A tyrosine in one strand of the minor capsid protein, the target here, offers its backbone for hydrogen bonding. An 83-residue minibinder pairs with it and reaches across to the target's N-terminal tail.

Target sequence: MINVIPIPLHMLIHTVEYHEYIGEDDTWGGSSSSYAPPVVLKRVRVQPNERLYNTSTGDSVTFEATLFHDSVNSSPANQVFKEKSKIVWNGKEMFIKEVEPLYTTNPNRPHHTEIYLQ

Starting binder: GRSYRLRIRFEDGKVVVVELPAEEDDSREIVNLGVVVPADQANPDVPITAAELIADDGEVVTESQARTSLPPDYHFVKIRARR

The predicted pose of the binder on its target:
């Protein structure tokens, strides 16, 4: 038997920027997006992958990476992620397609969050 | 609040039991459960065959198919309840 542990610090080796999506400037048909100033995320993990997931329309989509944010060990600890927001890692811009918080027994604080990037 | 254990069964016959924190708000089914199992407890390359959420009185509260996120060094276990 083991206790619940956070994601270990040695896995959380990356620092990225999070730019929260604010909205669209759709004067020109919705082609321009607006973002908040960056929040620096420390002690997170960007795991490159080709995970296939189904959209609400049944289409399968491959994404570039999964971002792991741990509620105890990552900074900011209480970071909330919004779909369409931008992640910048090593100068590469990726966009949040899905946010999956994973819980134990506290419904108000996830154990960690998995953020799917494309 | 009520205490729970998560019993995880792996294809190689290993069983890992995770003790969850006591629930402060004893109101709701646990949905989108996620824990980390260290590699010294279970091989990260071995799939999960079953996961059971067990109350402190021994009642099995939820059986669901477990699914993993697979970063290379740790077994990330996530479970969704099915209705």
């Amino acid at each position: 038997m083991i206790n619940v542990i956070p994601i270990p610090l040695h896995m959380l080796i990356h620092t990225v920027e999070y730019h929260e999506y604010i909205g669209e400037d759709d004067t020109w048909g919705g082609s321009s997006s607006s973002y908040a100033p960056p929040v620096v995320l420390k002690r997170v993990r960007v795991q490159p992958n080709e995970r296939l997931y189904n959209t609400s329309t049944g289409d399968s989509v491959t994404f570039e990476a999964t971002l792991f944010h741990d509620s105890v060990n990552s900074s900011p600890a209480n970071q909330v992620f919004k779909e369409k927001s931008k992640i910048v890692w090593n100068g590469k811009e990726m966009f949040i397609k899905e946010v999956e918080p994973l819980y134990t027994t506290n419904p108000n604080r996830p154990h960690h969050t998995e953020i799917y990037l494309q | 609040g009520r205490s729970y254990r998560l019993r995880i069964r792996f294809e190689d016959g290993k069983v890992v039991v995770v003790e969850l924190p006591a629930e402060e708000d004893d109101s709701r089914e646990i949905v989108n459960l996620g824990v980390v199992v260290p590699a010294d407890q279970a091989n990260p390359d071995v799939p999960i065959t079953a996961a059971e959420l067990i109350a402190d009185d021994g009642e099995v509260v939820t059986e669901s198919q477990a699914r993993t996120s697979l970063p290379p060094d740790y077994h990330f276990v996530k479970i969704r309840a099915r209705r």

All structures and outcomes below are computed rather than measured, and real binding may differ.

At the start, binder Asn32 and Gly34 make the backbone bonds to that tyrosine, Tyr103, while the binder's second strand pairs with target Ile2. Its seventh strand lays Tyr74 and Phe76 on a largely nonpolar surface and brings Lys78 to the target's Glu100 and Glu114. Each candidate is built on the best design so far, called the template.

Candidate 1 carries R9T, L33I and S69K. Binder Leu33 rests on target Thr104, Ser69 hydrogen-bonds to target Glu114, and Arg9 has no regular partner. It would seem that these substitutions leave predicted affinity about where it was, so the template stays. Ile33 only grazes target Leu102 and Tyr103, and Lys69 loses the hydrogen bond. New packing by binder Leu20 and Arg28 may compensate.

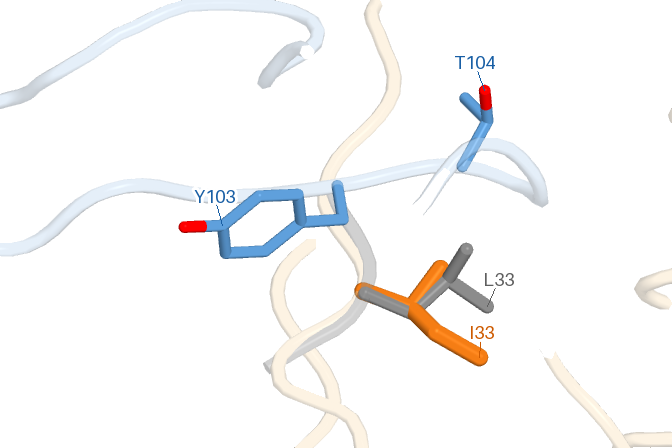
L33I beside target Tyr103 and Thr104, with the old side chain gray, the new one orange and target residues blue. Dashes in these pictures mark polar contacts in a single prediction; the text goes by what most predictions agree on, which may be fewer bonds.

Candidate 2 combines V31R, L33I, D40R and F76V. Binder Phe76 covers target Ile7, Met11, Phe68 and His112, Val31 and Leu33 lie by target Tyr103 and Thr104, and Asp40 is unengaged. Predicted affinity is higher, and this variant becomes the template. Val76 keeps only His112, Arg31 and Ile33 skim the target, and Arg40 stays free. Binder Thr68 now meets target Phe68, and Ser69 gains a backbone hydrogen bond with target Gln47. A smaller residue at 76 may let that neighboring strand settle closer, though no substitution is isolated.

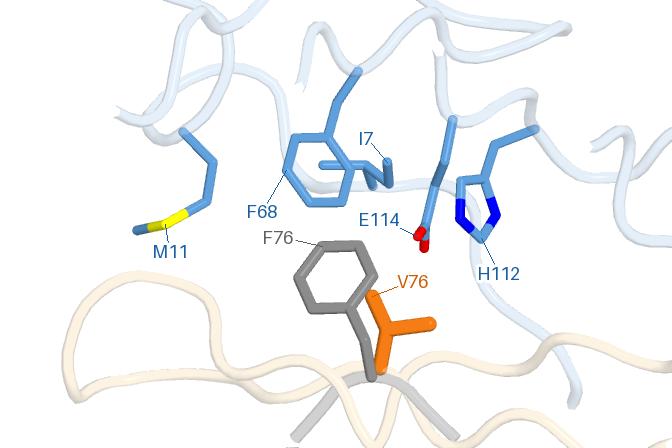
F76V among target Ile7, Met11, Phe68 and His112.

Candidate 3 introduces P71D, Y74D and K78F. Binder Pro71 touches target Arg45, and Tyr74 lies across target Ile5, Pro8, His10 and Met11. Lys78 forms salt bridges with target Glu100 and Glu114 and hydrogen-bonds to Tyr116. In this variant, the binder's modelled hold is weaker. Asp71 engages target His10 and Met11, but Asp74 loses the ring's packing, and Phe78 turns to target Ile7, Phe68 and His112. The new contacts probably cannot repay the lost packing and charge pairing.

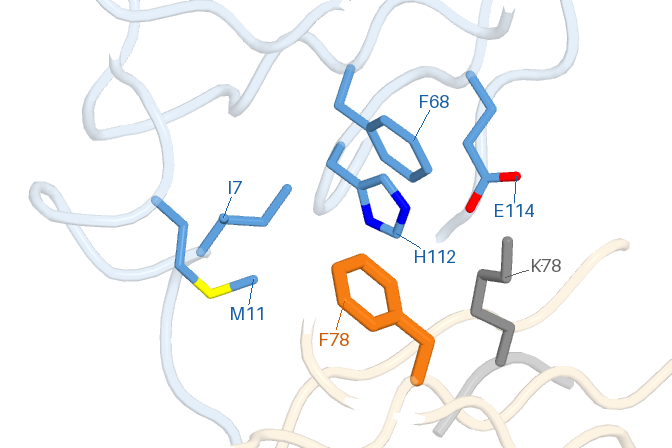
K78F near target Ile7, Phe68 and His112, with the old binder laid onto the new pose.

Candidate 4 makes I33L, V76F and K78F. Binder Ile33 grazes target Leu102 and Tyr103, Val76 touches target His112, and Lys78 pairs with the glutamates. These changes appear to leave predicted affinity far lower, with no reliable binding arrangement. Leu33 and Phe76 coexist in the starting design, so suspicion falls on Phe78, which removes a charge and may compete with Phe76 for space.

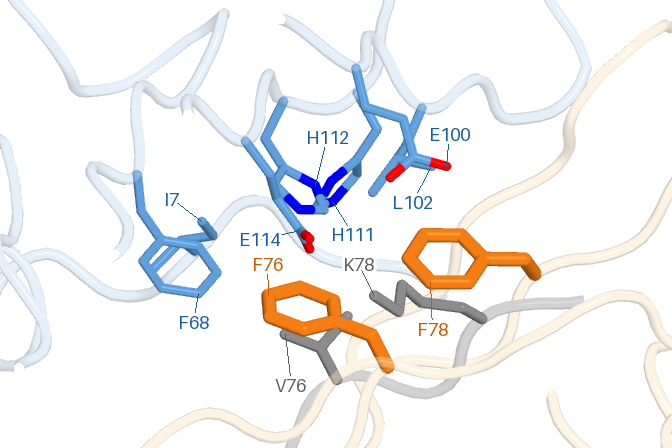
K78F and V76F near target Phe68, Glu100, His112 and Glu114.

Candidate 5 joins N32S and Q41L to Y74D and K78F. Besides the ring and the lysine, it replaces binder Asn32, bonded to target Tyr103, and Gln41, resting on target Ile2. Expected affinity falls far below the template's. The binder's placement is uncertain, but losing Tyr74 and Lys78 plausibly contributes again.

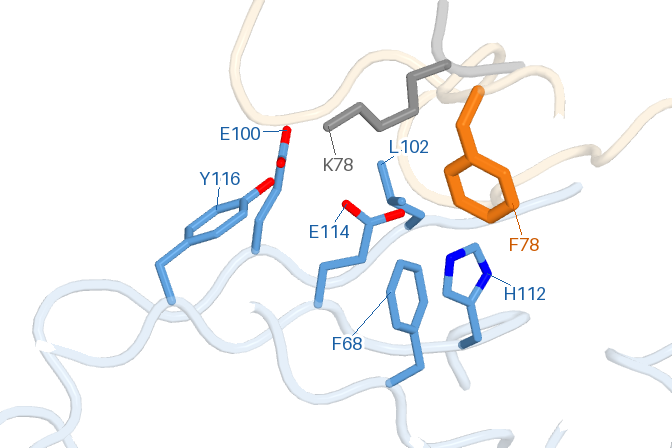
K78F, laid onto the template's pose, near target Glu100, Glu114 and Tyr116.

Candidate 6 has I30A, Y74D and V76Y. Binder Ile30 brushes target Thr104 and Thr105, Tyr74 covers the patch around target Pro8, and Val76 meets target His112. Here the predicted hold is much weaker, and new contacts cannot be assigned. Charge on a nonpolar patch and added bulk at 76 are both possible causes.

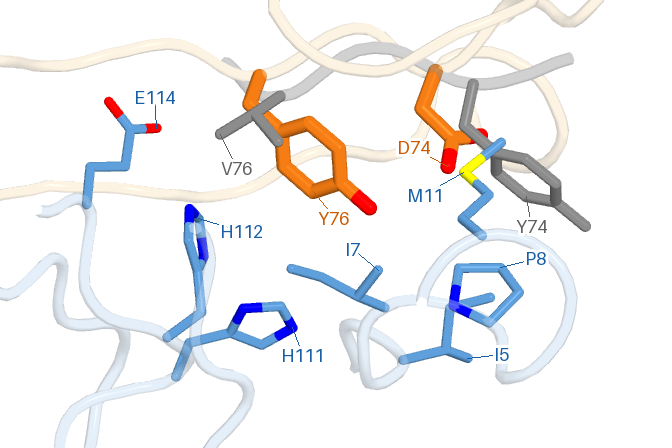
Y74D and V76Y near target Ile7, Pro8, Met11 and His112.

Candidate 7 carries D25S, R28Q and N32T. Binder Asp25 is unengaged, Arg28 leans on target Pro107, and Asn32 bonds to target Tyr103. It would seem that the trio leaves computed affinity far lower. Thr32 keeps the backbone bond and adds packing on target Leu102, but Gln28 leaves Pro107, and binder Leu20, Thr68 and Ser69 lose contacts. The altered loop may shift how the whole binder sits.

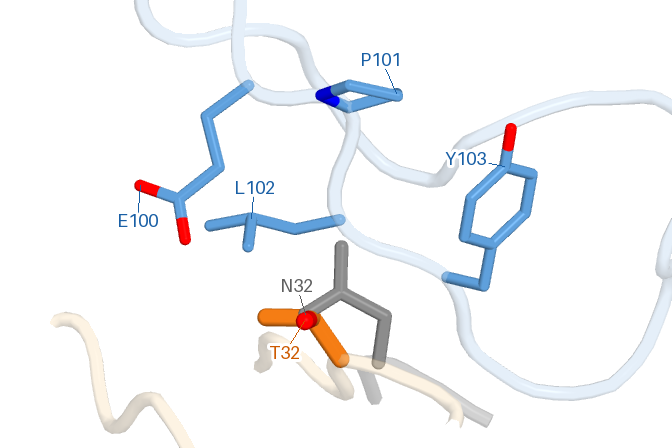
N32T beside target Glu100 through Tyr103.

Candidate 8 combines R31G, G34V, S69L and P71L. Binder Arg31 skims target Tyr103 and Gly34 bonds to its backbone, while Ser69 and Pro71 meet target Gln47 and Arg45. Against the template, predicted affinity is far lower, and no dependable complex emerges. Valine may crowd the close approach that glycine allows, although the other changes could also matter.

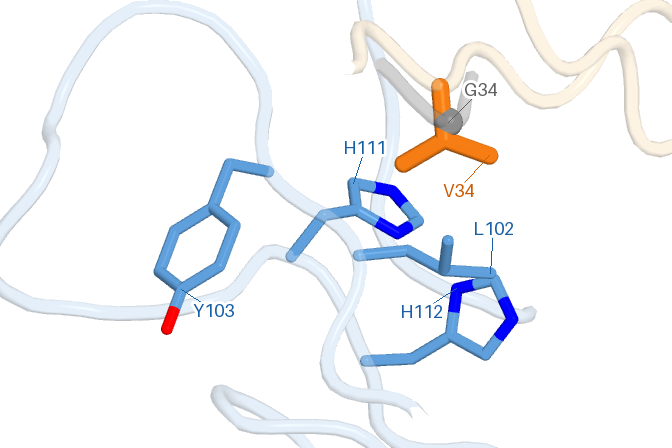
G34V near target Leu102, Tyr103, His111 and His112.

Candidate 9 introduces V17M, A22S, N32I and S69T. Binder Val17, Asn32 and Ser69 have backbone bonds with target Ile2, Tyr103 and Gln47 respectively, and Ala22 grazes target Thr105. This variant's modelled grip is much weaker, with its position unresolved. Branched isoleucine might distort the loop at 32, but its effect cannot be separated from the rest.

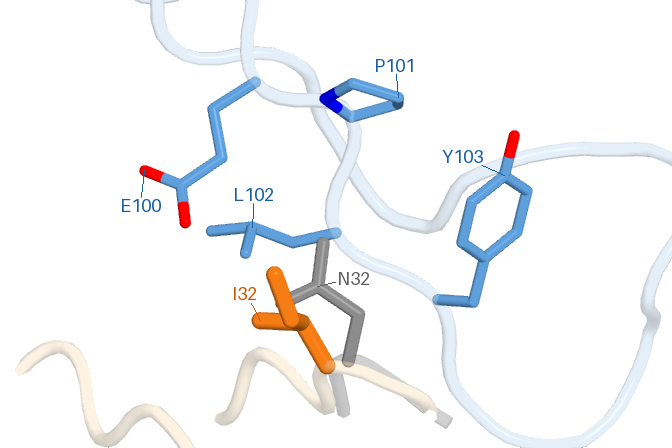
N32I beside target Glu100 through Tyr103.

Candidate 10 makes Y4F, I33A, Y74F and K78L. Binder Tyr4 and Ile33 touch the target lightly, Tyr74 covers the Pro8 patch, and Lys78 bridges the target glutamates. The set seems to lower predicted affinity greatly, leaving no trustworthy contacts to inspect. Phenylalanine preserves a ring, whereas leucine cannot form salt bridges, so K78L is the likelier cause.

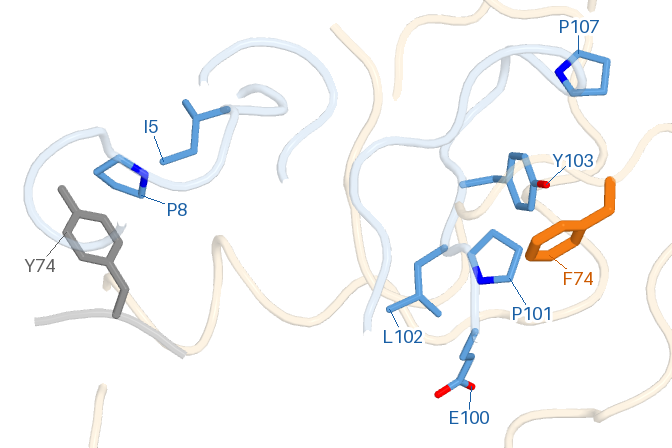
Y74F, laid onto the template's pose, with target residues including Ile5, Pro8 and Tyr103.

Candidate 11 has V17T, N32G and Y74D. Binder Val17 lies against target Met1, Asn32 bonds to target Tyr103, and Tyr74 covers target Pro8. Expected affinity is far below the template's, and the docking is uncertain. A floppier loop and more polar residues at two packing sites could each contribute.

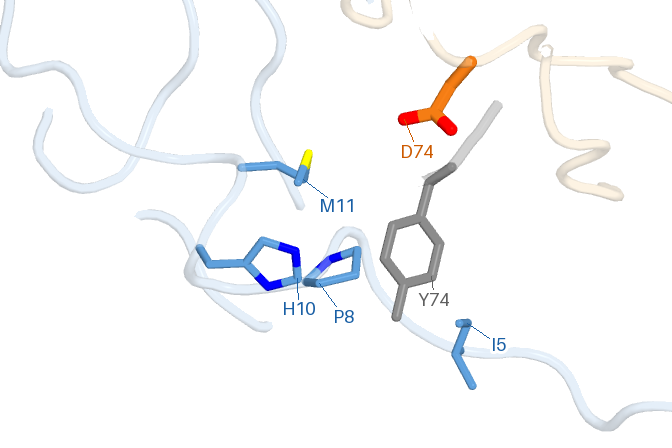
Y74D, laid onto the template's pose, near target Ile5, Pro8, His10 and Met11.

Candidate 12 carries N32P, E63Y and Y74D. Binder Glu63 has no steady partner, while Asn32 and Tyr74 engage target Tyr103 and the Pro8 patch. In this variant the computed hold is much weaker, without a settled arrangement. Proline restricts the backbone and lacks an amide hydrogen, which may compound the loss of the ring.

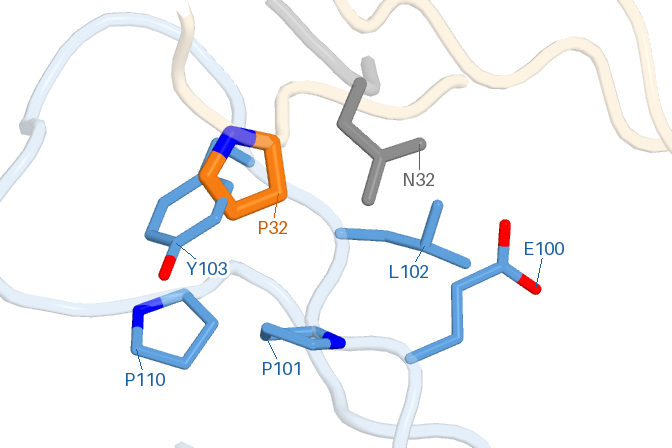
N32P near target Glu100 through Tyr103 and Pro110.

Candidate 13 combines Y4R, P21A, A22L and D73S. Binder Pro21 sits against target Val4 and has a backbone bond with Thr105, which Tyr4 and Ala22 graze. Asp73 skims target His10. It would seem that these substitutions leave predicted affinity lower. Ala21 and Leu22 make only glancing contact, Arg4 and Ser73 have none that lasts, and contacts elsewhere are reshuffled. Proline's rigidity may have helped seat this loop.

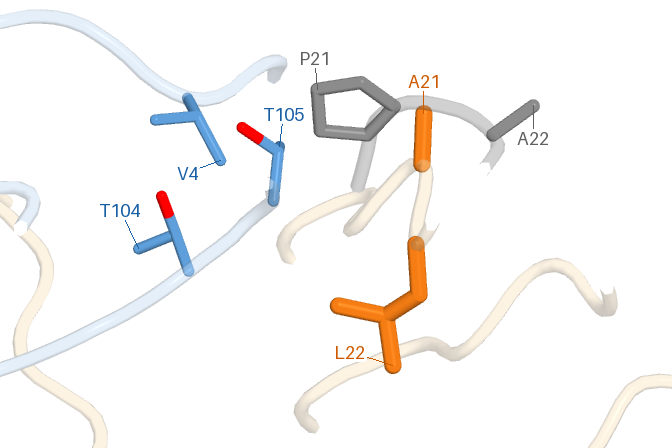
P21A and A22L beside target Val4, Thr104 and Thr105.

Candidate 14 introduces E23A, S27E and S69R. Binder Glu23 rests on target Thr105, Ser27 is unengaged, and Ser69 has its backbone bond with target Gln47. Predicted affinity is far higher, and this variant becomes the template. Ala23 hardly reaches Thr105, Glu27 stays free, and Arg69 keeps the bond while approaching target Arg51, a like charge that would normally repel it. These contacts do not explain the gain.

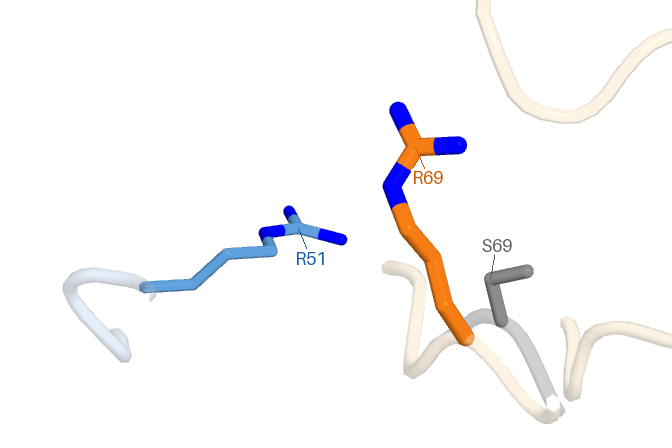
S69R near target Arg51.

Candidate 15 makes L20K, R31K, N32Y and P38D. Binder Leu20 leans on target Thr105, Arg31 and Asn32 meet target Tyr103, and Pro38 grazes target Ile2. The binder's expected hold is much weaker, and its placement unreliable. Charge at 20 or bulk at 32 might unsettle the loop lying along the target.

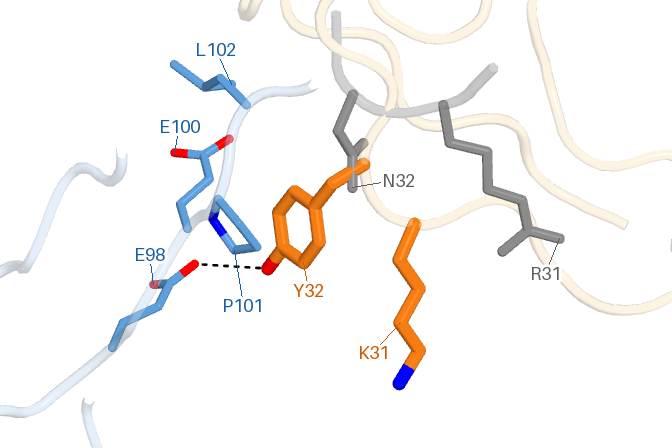
N32Y and R31K near target Glu98, Glu100, Pro101 and Leu102.

Candidate 16 has E29V, Q41A and S64D. Of the binder residues replaced, only Gln41 has a steady partner, target Ile2. The changes appear to leave modelled affinity far lower, with no clear binding geometry. Shortening Gln41 could uncover Ile2, though that hardly explains so large a drop.

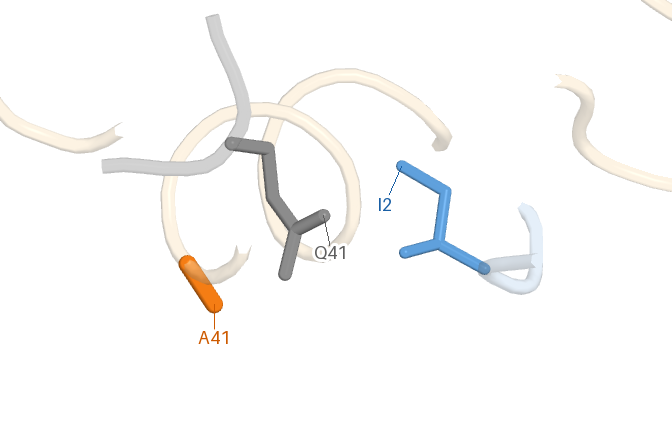
Q41A, laid onto the template's pose, beside target Ile2.

Candidate 17 carries R7V, A50D and V61L, all at binder positions without lasting target contact. Predicted affinity is far lower than the template's, and the complex is ill-defined. Interface contacts offer no explanation, but aspartate in a strand may destabilize the binder's own fold.

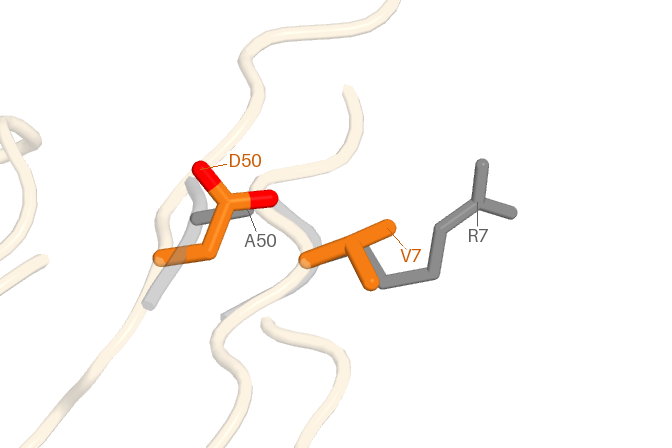
R7V and A50D, laid onto the template's pose, with no target residue close enough to draw.

The best design is candidate 14, predicted to bind far better than the start. It carries V31R, L33I, D40R and F76V from candidate 2, plus E23A, S27E and S69R.

Final binder: GRSYRLRIRFEDGKVVVVELPAAEDDEREIRNIGVVVPARQANPDVPITAAELIADDGEVVTESQARTRLPPDYHVVKIRARR

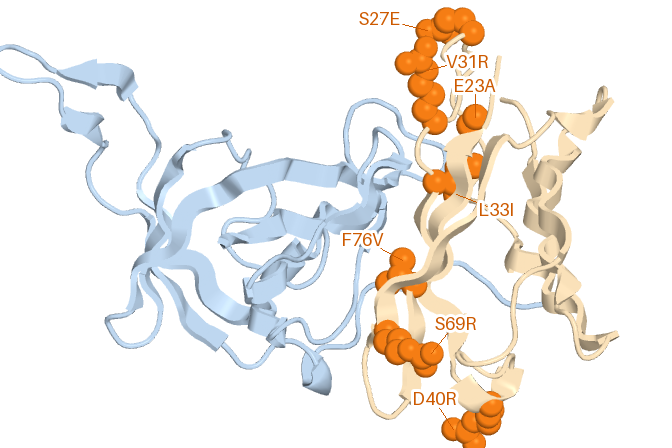
The final complex, with the target pale blue, the binder pale orange and side chains changed from the start as orange spheres.

The predictions favor a binder that pairs backbones with this target in two places: Val17 and Glu19 with target Ile2, and Asn32 and Gly34 with target Tyr103. Nonpolar binder side chains at 16, 18, 21, 36 and 70 cover the target's tail from Ile2 to Ile7. On the seventh strand, the favored residues are tyrosine at 74 for target Pro8, His10 and Met11, a compact valine at 76 for target His112, and a positive lysine at 78 for target Glu100 and Glu114. Arginine at 69 belongs to the best combination, though its own contribution is unknown.

The predictions disfavor aspartate at binder position 74, a nonpolar residue at 78 and every tested replacement of Asn32, with thinner evidence against replacing Pro21 or Gly34. Because substitutions always come in groups here, each of these preferences remains an inference.